# Editing a nanobody against a Phenylobacterium Orf172 domain protein

The target is a bacteriophage T5 Orf172 DNA-binding domain-containing protein from Phenylobacterium: MAEIIDGVVVVREPSKERVVYFVQAQELRLIKIGVCDRPERRLRELANGCPDELTVLGLQYCDDFGRLEEDLHAKFAEDRVRGEWFLPSDRLRRHIQAHARKDRAAIERLDAMVKFPTMRKGRPTKAMMREMGLAGFAKCP

The starting binder is a nanobody (VHH): QVQLVESGGGLVQAEGSLRLSCLVSGDIPNILFIGWYRQAPGKQREFVARIYIRDVLDYADSVRGRFTISKDNSKKTLYLQMGSLQPEDTAVYYCRLLSRGSYWGQGTQVTVSS

Predicted structure:
Amino acid sequence: MAEIIDGVVVVREPSKERVVYFVQAQELRLIKIGVCDRPERRLRELANGCPDELTVLGLQYCDDFGRLEEDLHAKFAEDRVRGEWFLPSDRLRRHIQAHARKDRAAIERLDAMVKFPTMRKGRPTKAMMREMGLAGFAKCP
Amino acid sequence: QVQLVESGGGLVQAEGSLRLSCLVSGDIPNILFIGWYRQAPGKQREFVARIYIRDVLDYADSVRGRFTISKDNSKKTLYLQMGSLQPEDTAVYYCRLLSRGSYWGQGTQVTVSS
């Protein structure tokens, strides 16, 4: 939110920008391409509710209200397994390296957070189980 | 209860081929993937290939182009066709099925001689 104080524009806390995050689930060997405006909160929720070990691969900032995520989902549609989860293809890995590695400090901090969740690690929710595909895949013969 | 039984392992010369089979028995209500892993002596168990729901396939880079994973639902059997085998492919090969729990077979030995 920007304010004018004594004729000077002062930006106090910026409006939240959306960020596309790339997170790998180790056991599933899948990369999630998601979007959020508070990556610490979102990734903590994923880590606390996910039975699989997570690795934060990258962050790609955007201000297009999620258009970037939709574009990336379309770009990598051939690699999609289910929902927002994709095979870790060479194309996808190269994209992350080229466009999602600039904020290395944030990536390292978030990765450490998901590797060492708080003492509040809880039971997986039904929503998280569906997002990871565990419950959703359970219906196939 | 779910059981996975591998077969088809053996001794083969380099550049040879083998086909592994994994028979799945029991009630399998919900499957995320079924696939193959391997463990060479002194190494950690590693991913080889898997089939996800909707028949999406994934391969480890070391076997892509040489190995083909497939399944026959009517026979409840998973296959791994291994071609262009090299001594580095020597390992115990395990079938794995992930649903609500993780299930492993007993393993079958593949030995590739030079």
């Amino acid at each position: 939110m920007a304010e004018i104080i004594d004729g000077v524009v002062v930006v106090r806390e910026p409006s939240k920008e959306r960020v596309v995050y790339f997170v790998q689930a180790q056991e599933l060997r899948l990369i999630k391409i998601g979007v959020c405006d508070r990556p610490e909160r979102r990734l903590r929720e994923l880590a606390n509710g996910c039975p699989d070990e997570l690795t934060v691969l990258g962050l790609q900032y955007c201000d297009d209200f999620g258009r970037l995520e939709e574009d990336l989902h379309a770009k990598f549609a051939e690699d999609r397994v289910r929902g927002e989860w994709f095979l870790p293809s060479d194309r996808l890995r190269r994209h992350i390296q080229a466009h999602a590695r600039k904020d290395r400090a944030a990536i390292e901090r978030l990765d450490a957070m998901v590797k060492f969740p708080t003492m509040r690690k809880g039971r997986p929710t039904k929503a998280m189980m569906r997002e990871m595909g565990l419950a959703g895949f359970a219906k196939c013969p | 209860q779910v059981q996975l039984v591998e077969s088809g392992g053996g001794l083969v010369q380099a550049e040879g081929s083998l086909r592994l089979s994994c028979l799945v028995s029991g009630d399998i209500p919900n499957i995320l993937f079924i696939g193959w892993y391997r463990q060479a002596p002194g190494k950690q168990r590693e991913f080889v290939a898997r089939i996800y729901i909707r028949d999406v396939l994934d391969y480890a880079d070391s076997v892509r182009g040489r190995f083909t994973i497939s399944k026959d639902n009517s026979k409840k059997t998973l296959y791994l066709q291994m071609g262009s085998l090299q001594p580095e492919d020597t390992a115990v090969y395990y079938c794995r099925l992930l649903s609500r729990g993780s299930y492993w077979g007993q393993g079958t030995q593949v030995t590739v001689s030079s």

Numbering is sequential along each chain. The site centres on target Glu27, Leu28, Arg29 and Leu30, alongside Val81 and Leu87. In the binder's CDR2, Arg50 and Tyr52 hydrogen-bond to target backbone and Asp58 pairs with target Arg29. Arg96 in CDR3 pairs with target Glu27, while CDR1 reaches target Phe137 and Ala138.

All structures here are predictions, and the binding verdicts are computed from their interfaces, not measured. Each round edits the running best, initially the starting nanobody.

## Round 1: F33Y/R50Q/R54Y/Y59N

Binder Arg50 bonds to the backbone of target Glu27 and Leu28, while Phe33, Arg54 and Tyr59 make only glancing contact. What happens when all four change?

Result: The variant scores below the start and has no reliable placement. Glutamine may fall short of that backbone, though any of the edits could be responsible.

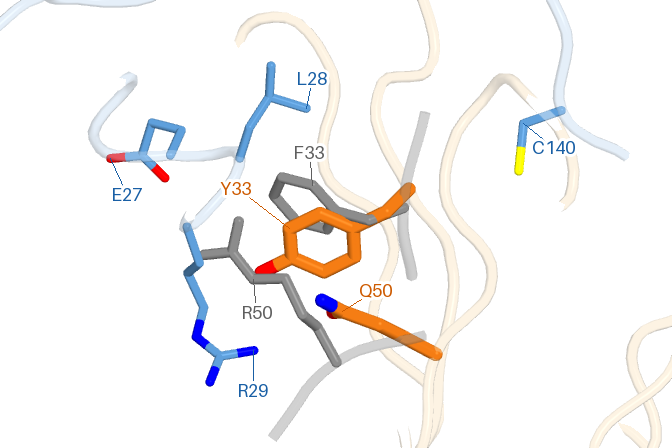
R50Q and F33Y near target Glu27, Leu28 and Arg29, with old side chains gray, new ones orange and target residues blue. The close-ups each come from a single predicted structure, whose polar contacts are dashed; the text counts only contacts that most of the models share.

## Round 2: F33K/Y52F/L98I

Binder Tyr52 bonds to target Leu28's backbone and rests against Leu30, Val81 and Leu87. Binder Phe33 and Leu98 graze target Leu28. How do their replacements fare?

Result: They are predicted to be damaging, and the binding mode becomes uncertain. Phenylalanine lacks tyrosine's hydroxyl, so a lost hydrogen bond may contribute.

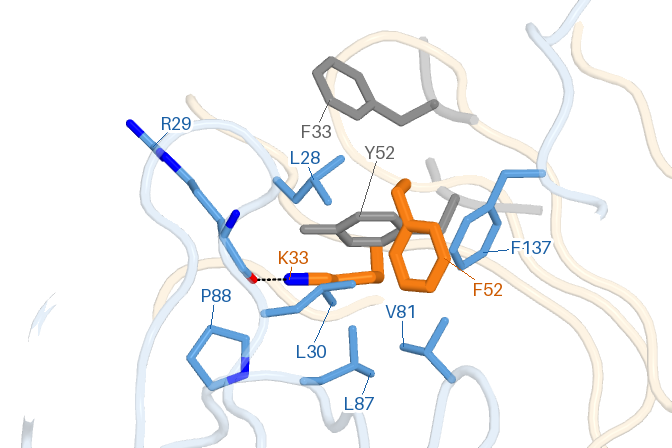
Y52F and F33K near target Leu28, Leu30 and Leu87.

## Round 3: Y59F/R100D/S102N

Binder Tyr59 brushes target Arg29, and Arg100 and Ser102 in CDR3 have no lasting partner. What does editing this periphery do?

Result: The set is expected to enhance affinity greatly and becomes the running best. The binder shifts: Asn102 bonds to target Arg130's backbone, Phe59 makes a backbone hydrogen bond to target Arg29, and unedited Arg54 gains a bond to target Glu78's backbone. Asp100 stays free. The added bonds may explain the gain, but no edit is isolated.

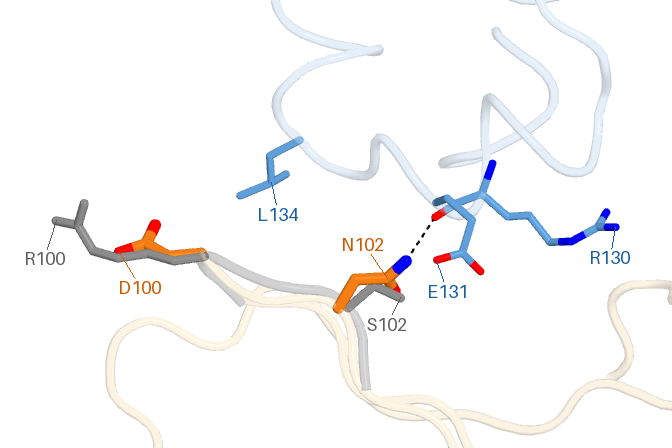
S102N and R100D near target Arg130, Glu131 and Leu134, with the old binder overlaid on the new pose.

## Round 4: V56T/F59T/D100N/N102D

Binder Val56 lies against target Leu87 and Ser89, Phe59 and Asn102 hold their new bonds, and Asp100 is free. What follows from polar replacements?

Result: The variant is less likely to bind, by the model. Thr56 keeps its packing, but the bonds at 59 and 102 vanish, probably outweighing a new salt bridge from binder Asp58 to target Arg93.

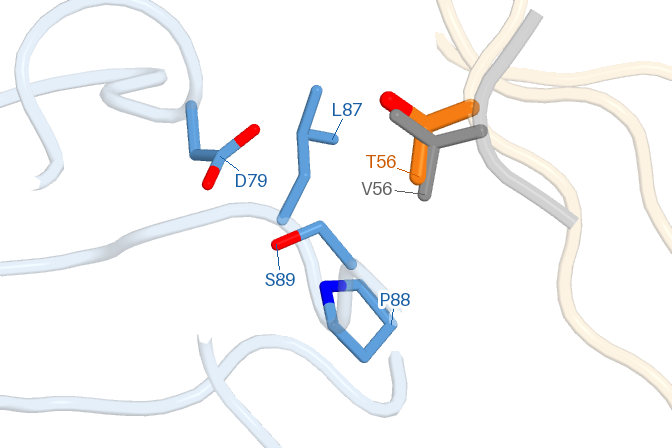
V56T near target Leu87, Pro88 and Ser89.

## Round 5: L32E/R50K/R96K

Binder Leu32 skims target Leu28 and Leu134, and Arg50 holds target backbone. Binder Arg96 pairs with target Glu27 and bonds to Arg130's backbone. How do a glutamate and two lysines compare?

Result: They are predicted to destabilize the complex severely. Both lysines still reach target Glu27, and Glu32 pairs with target Arg82. However, the binder shifts and loses its bonds to target Arg130 and Glu78, which may cost more than the new pair provides.

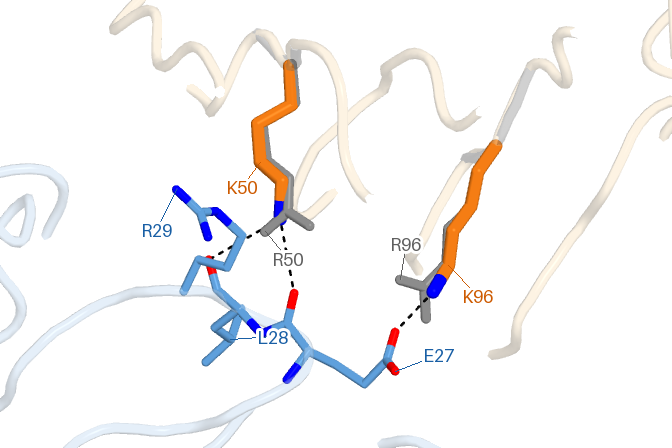
R50K and R96K near target Glu27, Leu28 and Arg29, with the old binder overlaid on the new pose.

## Round 6: F33S/R50K/Y52V/I53V

Binder Tyr52 and Ile53 cover target Leu87, Arg50 and Tyr52 bond to target backbone, and Phe33 grazes target Leu28. What do smaller side chains do?

Result: This design scores far below the running best, with no dependable pose. Valine at 52 offers neither a ring nor a side-chain hydrogen bond, a plausible cause.

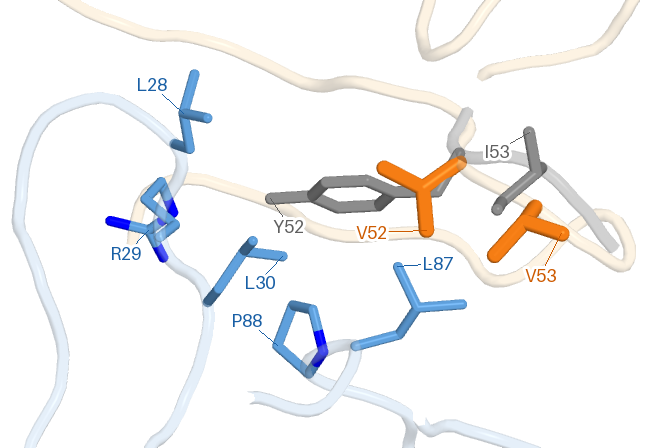
Y52V and I53V overlaid on the earlier pose, near target Leu30, Leu87 and Pro88.

## Round 7: L32I/Y52Q/R96F/S99G

Binder Tyr52 sits against target Leu30, Leu87 and Pro88, and Arg96 pairs with target Glu27. Binder Leu32 and Ser99 make faint contact. How does this combination fare?

Result: It is expected to reduce affinity sharply, and no clear complex emerges. Removing both the ring and the salt bridge is a likely reason.

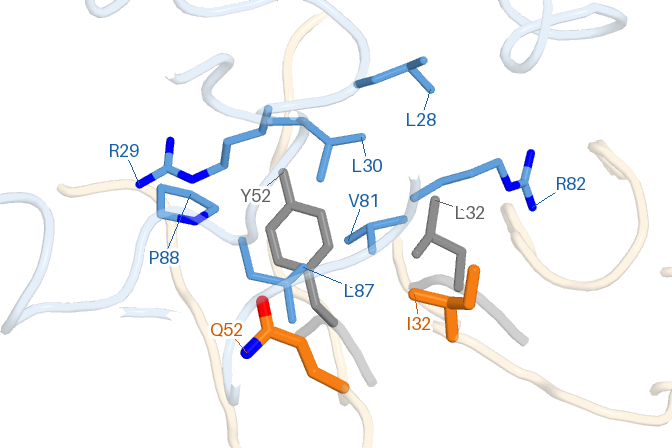
Y52Q and L32I near target Leu28, Leu30 and Leu87.

## Round 8: R50K/Y52F/R54G/D58L

Binder Arg50, Tyr52 and Arg54 all bond to target backbone, and Asp58 pairs with target Arg29. What comes of rewriting these CDR2 positions?

Result: The change is predicted to be highly damaging, leaving the pose unresolved. Three edits remove polar groups, which suggests that packing alone cannot position this loop.

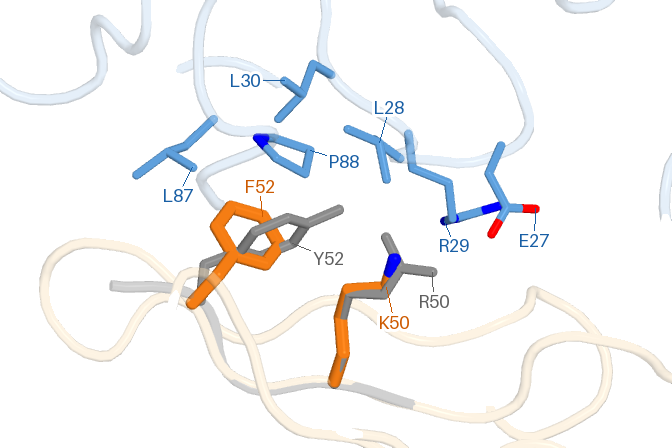
Y52F and R50K overlaid on the earlier pose, near target Glu27, Leu28 and Leu87.

## Round 9: L32R/R54T/R96L/S99D

Binder Arg54 bonds to the backbone of target Glu78 and Arg80, and Arg96 pairs with target Glu27. Binder Leu32 and Ser99 skim target Leu134. What does redistributing charge do?

Result: Binding is far less likely by the model, which cannot place the nanobody reliably. Losing two anchoring arginines may be why.

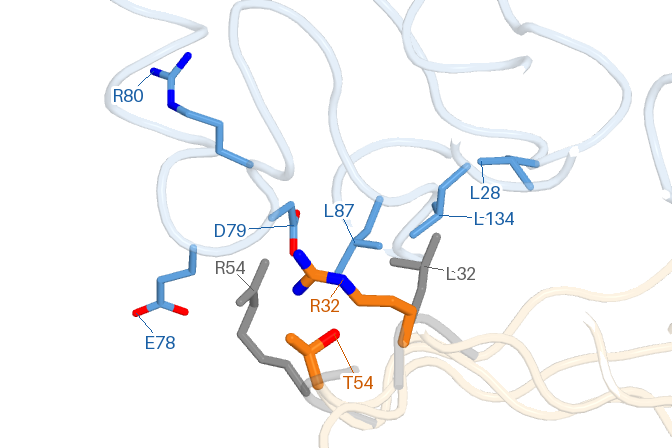
L32R and R54T overlaid on the earlier pose, near target Leu28, Glu78 and Arg80.

## Round 10: I53L/F59Y/S99G/D100G

Binder Ile53 rests on target Leu87 and Phe59 bonds to target Arg29, while Ser99 and Asp100 touch little or nothing. How do two conservative swaps and two glycines fare?

Result: They score below the running best. Tyr59 keeps the backbone bond, so that bond does not require phenylalanine. Leu53 loosens from target Leu87, and neither glycine holds a contact. Poorer packing or a floppier CDR3 could explain the drop.

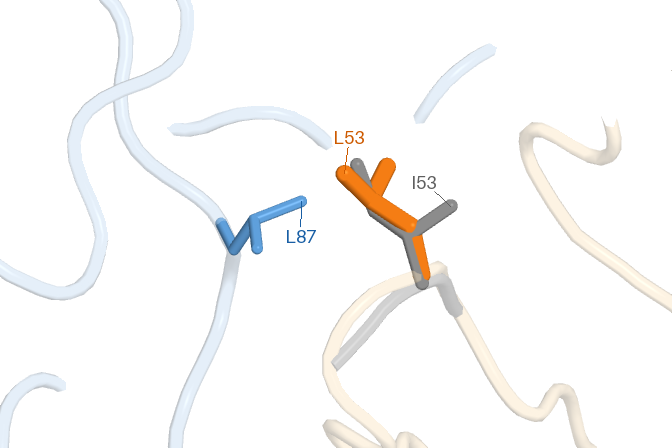
I53L beside target Leu87, with the old binder overlaid on the new pose.

## Round 11: R50Q/L57W/R96G

Binder Arg50 and Arg96 both engage target Glu27, while Leu57 brushes target Pro88. What if both arginines go and position 57 grows?

Result: The edits are predicted to destabilize the complex greatly, and its geometry is uncertain. Target Glu27 presumably loses its charged partner.

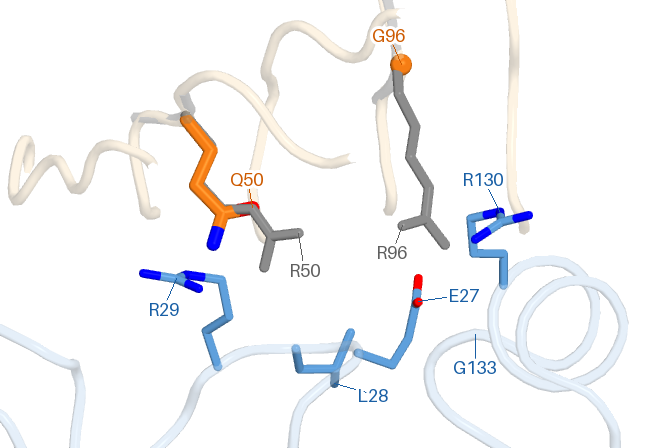
R50Q and R96G overlaid on the earlier pose, near target Glu27, Leu28 and Arg130.

## Round 12: L57F/L98V/S99K

Binder Leu98 lies against target Gly133 and Leu134, whereas Leu57 and Ser99 scarcely reach the target. How does the complex respond?

Result: Affinity is expected to fall steeply, and no trustworthy pose remains. Valine may be too short for that patch, or the larger residues may crowd the interface.

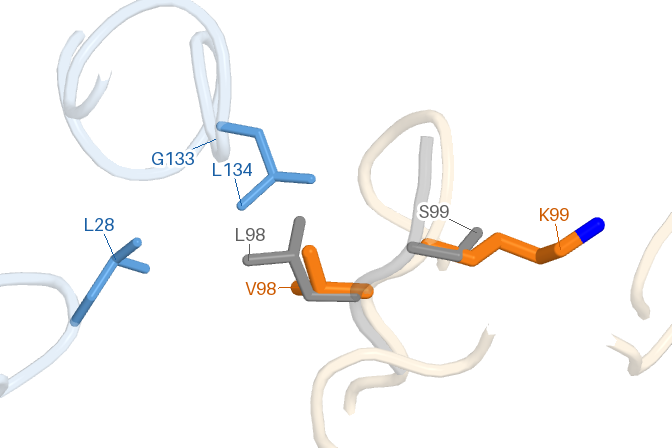
L98V and S99K overlaid on the earlier pose, near target Gly133 and Leu134.

## Round 13: L32M/F33K/R96T

Binder Leu32 and Phe33 graze target Leu28, and Arg96 pairs with target Glu27. What if a positive charge moves from CDR3 to CDR1?

Result: The variant scores far below the running best and finds no settled position. Lys33 apparently cannot stand in for Arg96.

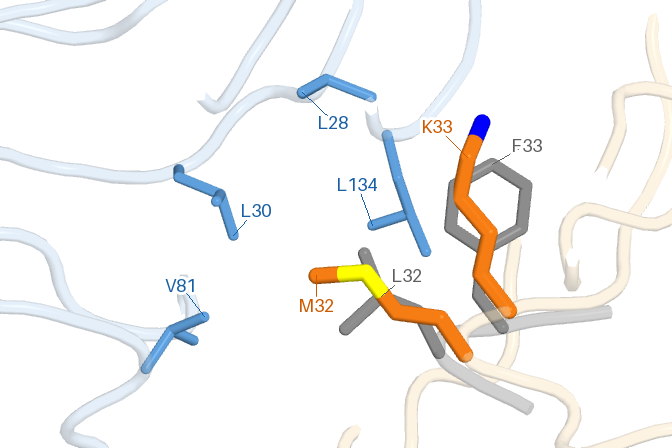
L32M and F33K near target Leu28, Leu30 and Leu134.

## Round 14: L32M/F33Y/R54F/L57I

Binder Leu32, Phe33 and Leu57 touch the target lightly, while Arg54 bonds to target Glu78 and Arg80. What do uncharged replacements bring?

Result: They are predicted to be very damaging, with no reliable pose. Phenylalanine cannot make Arg54's hydrogen bonds, perhaps the main cost.

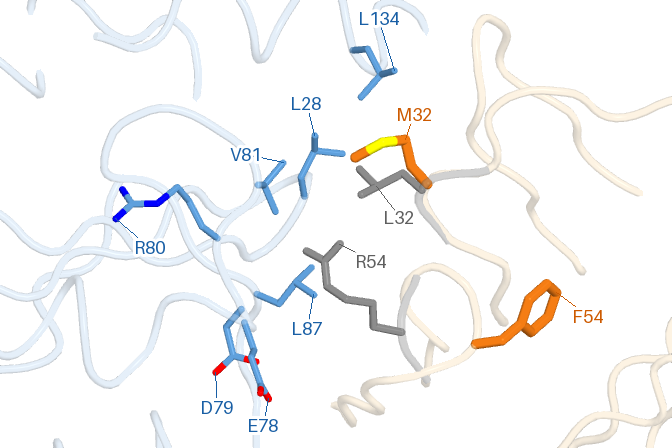
R54F and L32M overlaid on the earlier pose, near target Leu28, Glu78 and Arg80.

## Round 15: R54D/V56F/L98V

Binder Arg54 holds target backbone, Val56 meets target Leu87 and Ser89, and Leu98 meets target Gly133 and Leu134. What follows a charge reversal and two size changes?

Result: By the model, this design is much less likely to bind, and its placement is unclear. Target Glu78 and Asp79 may repel Asp54, and the resized side chains may fit poorly.

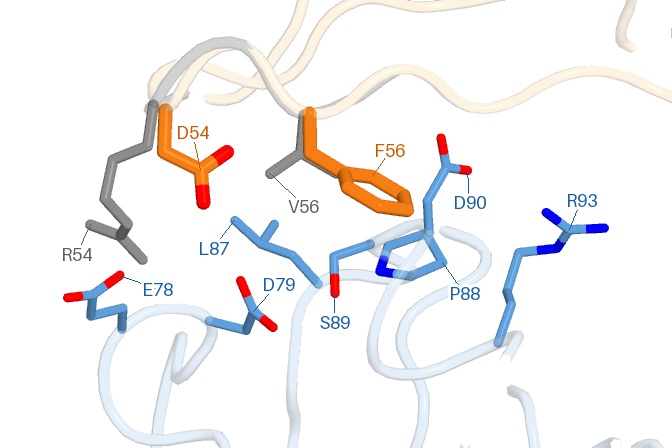
R54D and V56F overlaid on the earlier pose, near target Glu78, Asp79 and Leu87.

## Round 16: F33Y/R50I/Y52H/N102H

Binder Phe33 grazes target Leu28. Three binder residues bond to target backbone: Arg50 at Glu27 and Leu28, Tyr52 at Leu28, and Asn102 at Arg130. How do their replacements compare?

Result: They are predicted to be advantageous and give the new running best. In a shifted pose, Tyr33 bonds to target Glu27's backbone, Ile50 rests on target Arg29, and His52 keeps the bond to target Leu28. His102 meets target Arg123 and bonds to Pro124's backbone. Tyr33 seems to take over part of Arg50's job, but it also appeared in losing rounds 1 and 14, so any benefit probably depends on its neighbours.

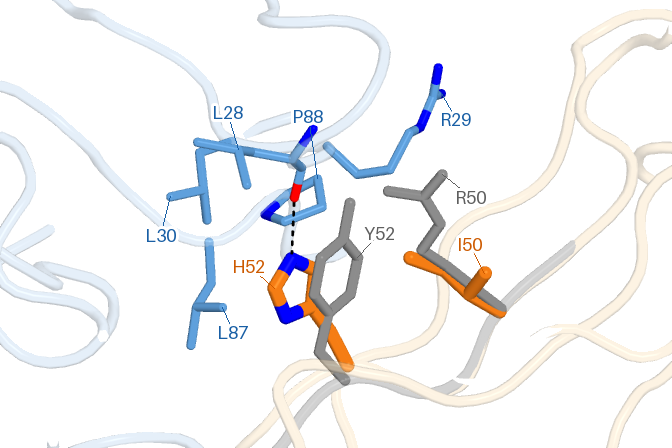
Y52H and R50I near target Leu28, Arg29 and Leu87, with the old binder overlaid on the new pose.

## Round 17: I31V/H52Y/S99G

Binder Ile31 shares a backbone-to-backbone bond with target Ala138. Binder His52 bonds to target Leu28 amid Arg29, Leu30 and Leu87, and Ser99 brushes target Met129. What if tyrosine returns alongside two smaller residues?

Result: The set is expected to reduce affinity greatly and is discarded. Tyr52 bonds to the backbone of target Leu28 and Arg29, and Gly99 to that of target Leu134. Yet the binder shifts, losing the Ala138 bond and the packing of Tyr33, Ile53 and Val56 against target Arg29, Phe137 and Pro88, respectively. These scattered losses may outweigh the local gains.

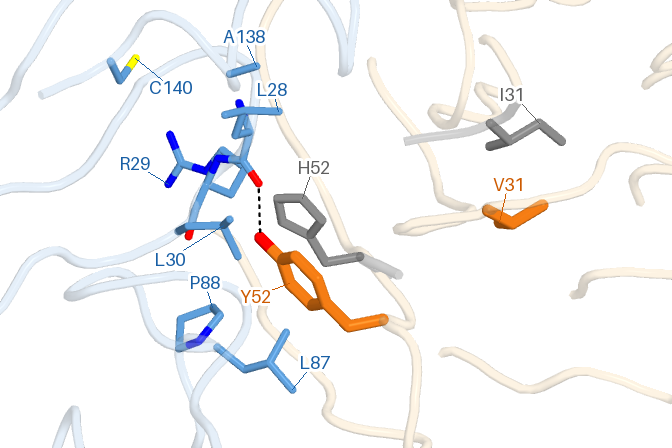
H52Y and I31V near target Leu28, Arg29 and Ala138.

## The overall best design

The round 16 design scores far above the start and has a confidently predicted interface. It carries F33Y/R50I/Y52H/Y59F/R100D/S102H.

Its sequence is: QVQLVESGGGLVQAEGSLRLSCLVSGDIPNILYIGWYRQAPGKQREFVAIIHIRDVLDFADSVRGRFTISKDNSKKTLYLQMGSLQPEDTAVYYCRLLSDGHYWGQGTQVTVSS

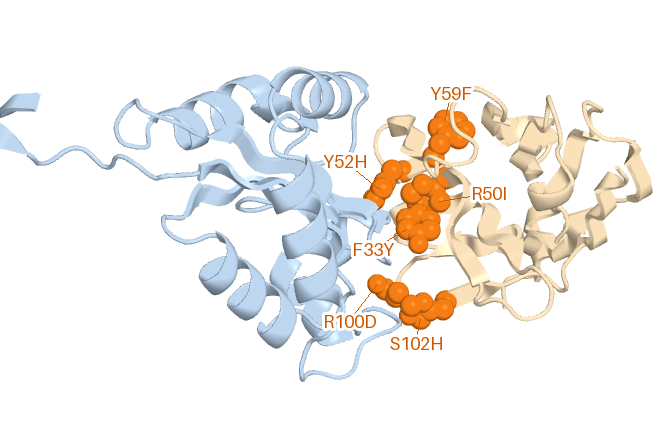
The final complex, with the target pale blue, the binder pale orange and side chains that differ from the start as orange spheres.

## What this target wants

Because edits always came in groups, these preferences are inferred. The predictions favor hydrogen bonds to the backbone of target Glu27 and Leu28, surrounded by close packing. Binder Tyr33 and His52 supply rings with polar groups, and in their company position 50 can be hydrophobic.

Around this core, they favor binder Arg54 for the backbone of target Glu78 and Arg80, Asp58 for target Arg29 and Arg93, and Arg96 for target Glu27. Branched hydrophobic residues at 53 and 56 suit target Leu87. At the edges, the favored design keeps CDR1 against target Ala138 and has a side chain at 102 that can bond to target backbone.

The predictions argue against replacing binder Arg54 or Arg96, or removing the ring or polar group at 52. Every set that altered binder Leu32, Leu57, Leu98 or Ser99 also scored lower, so light contact does not guarantee that a position is free to change.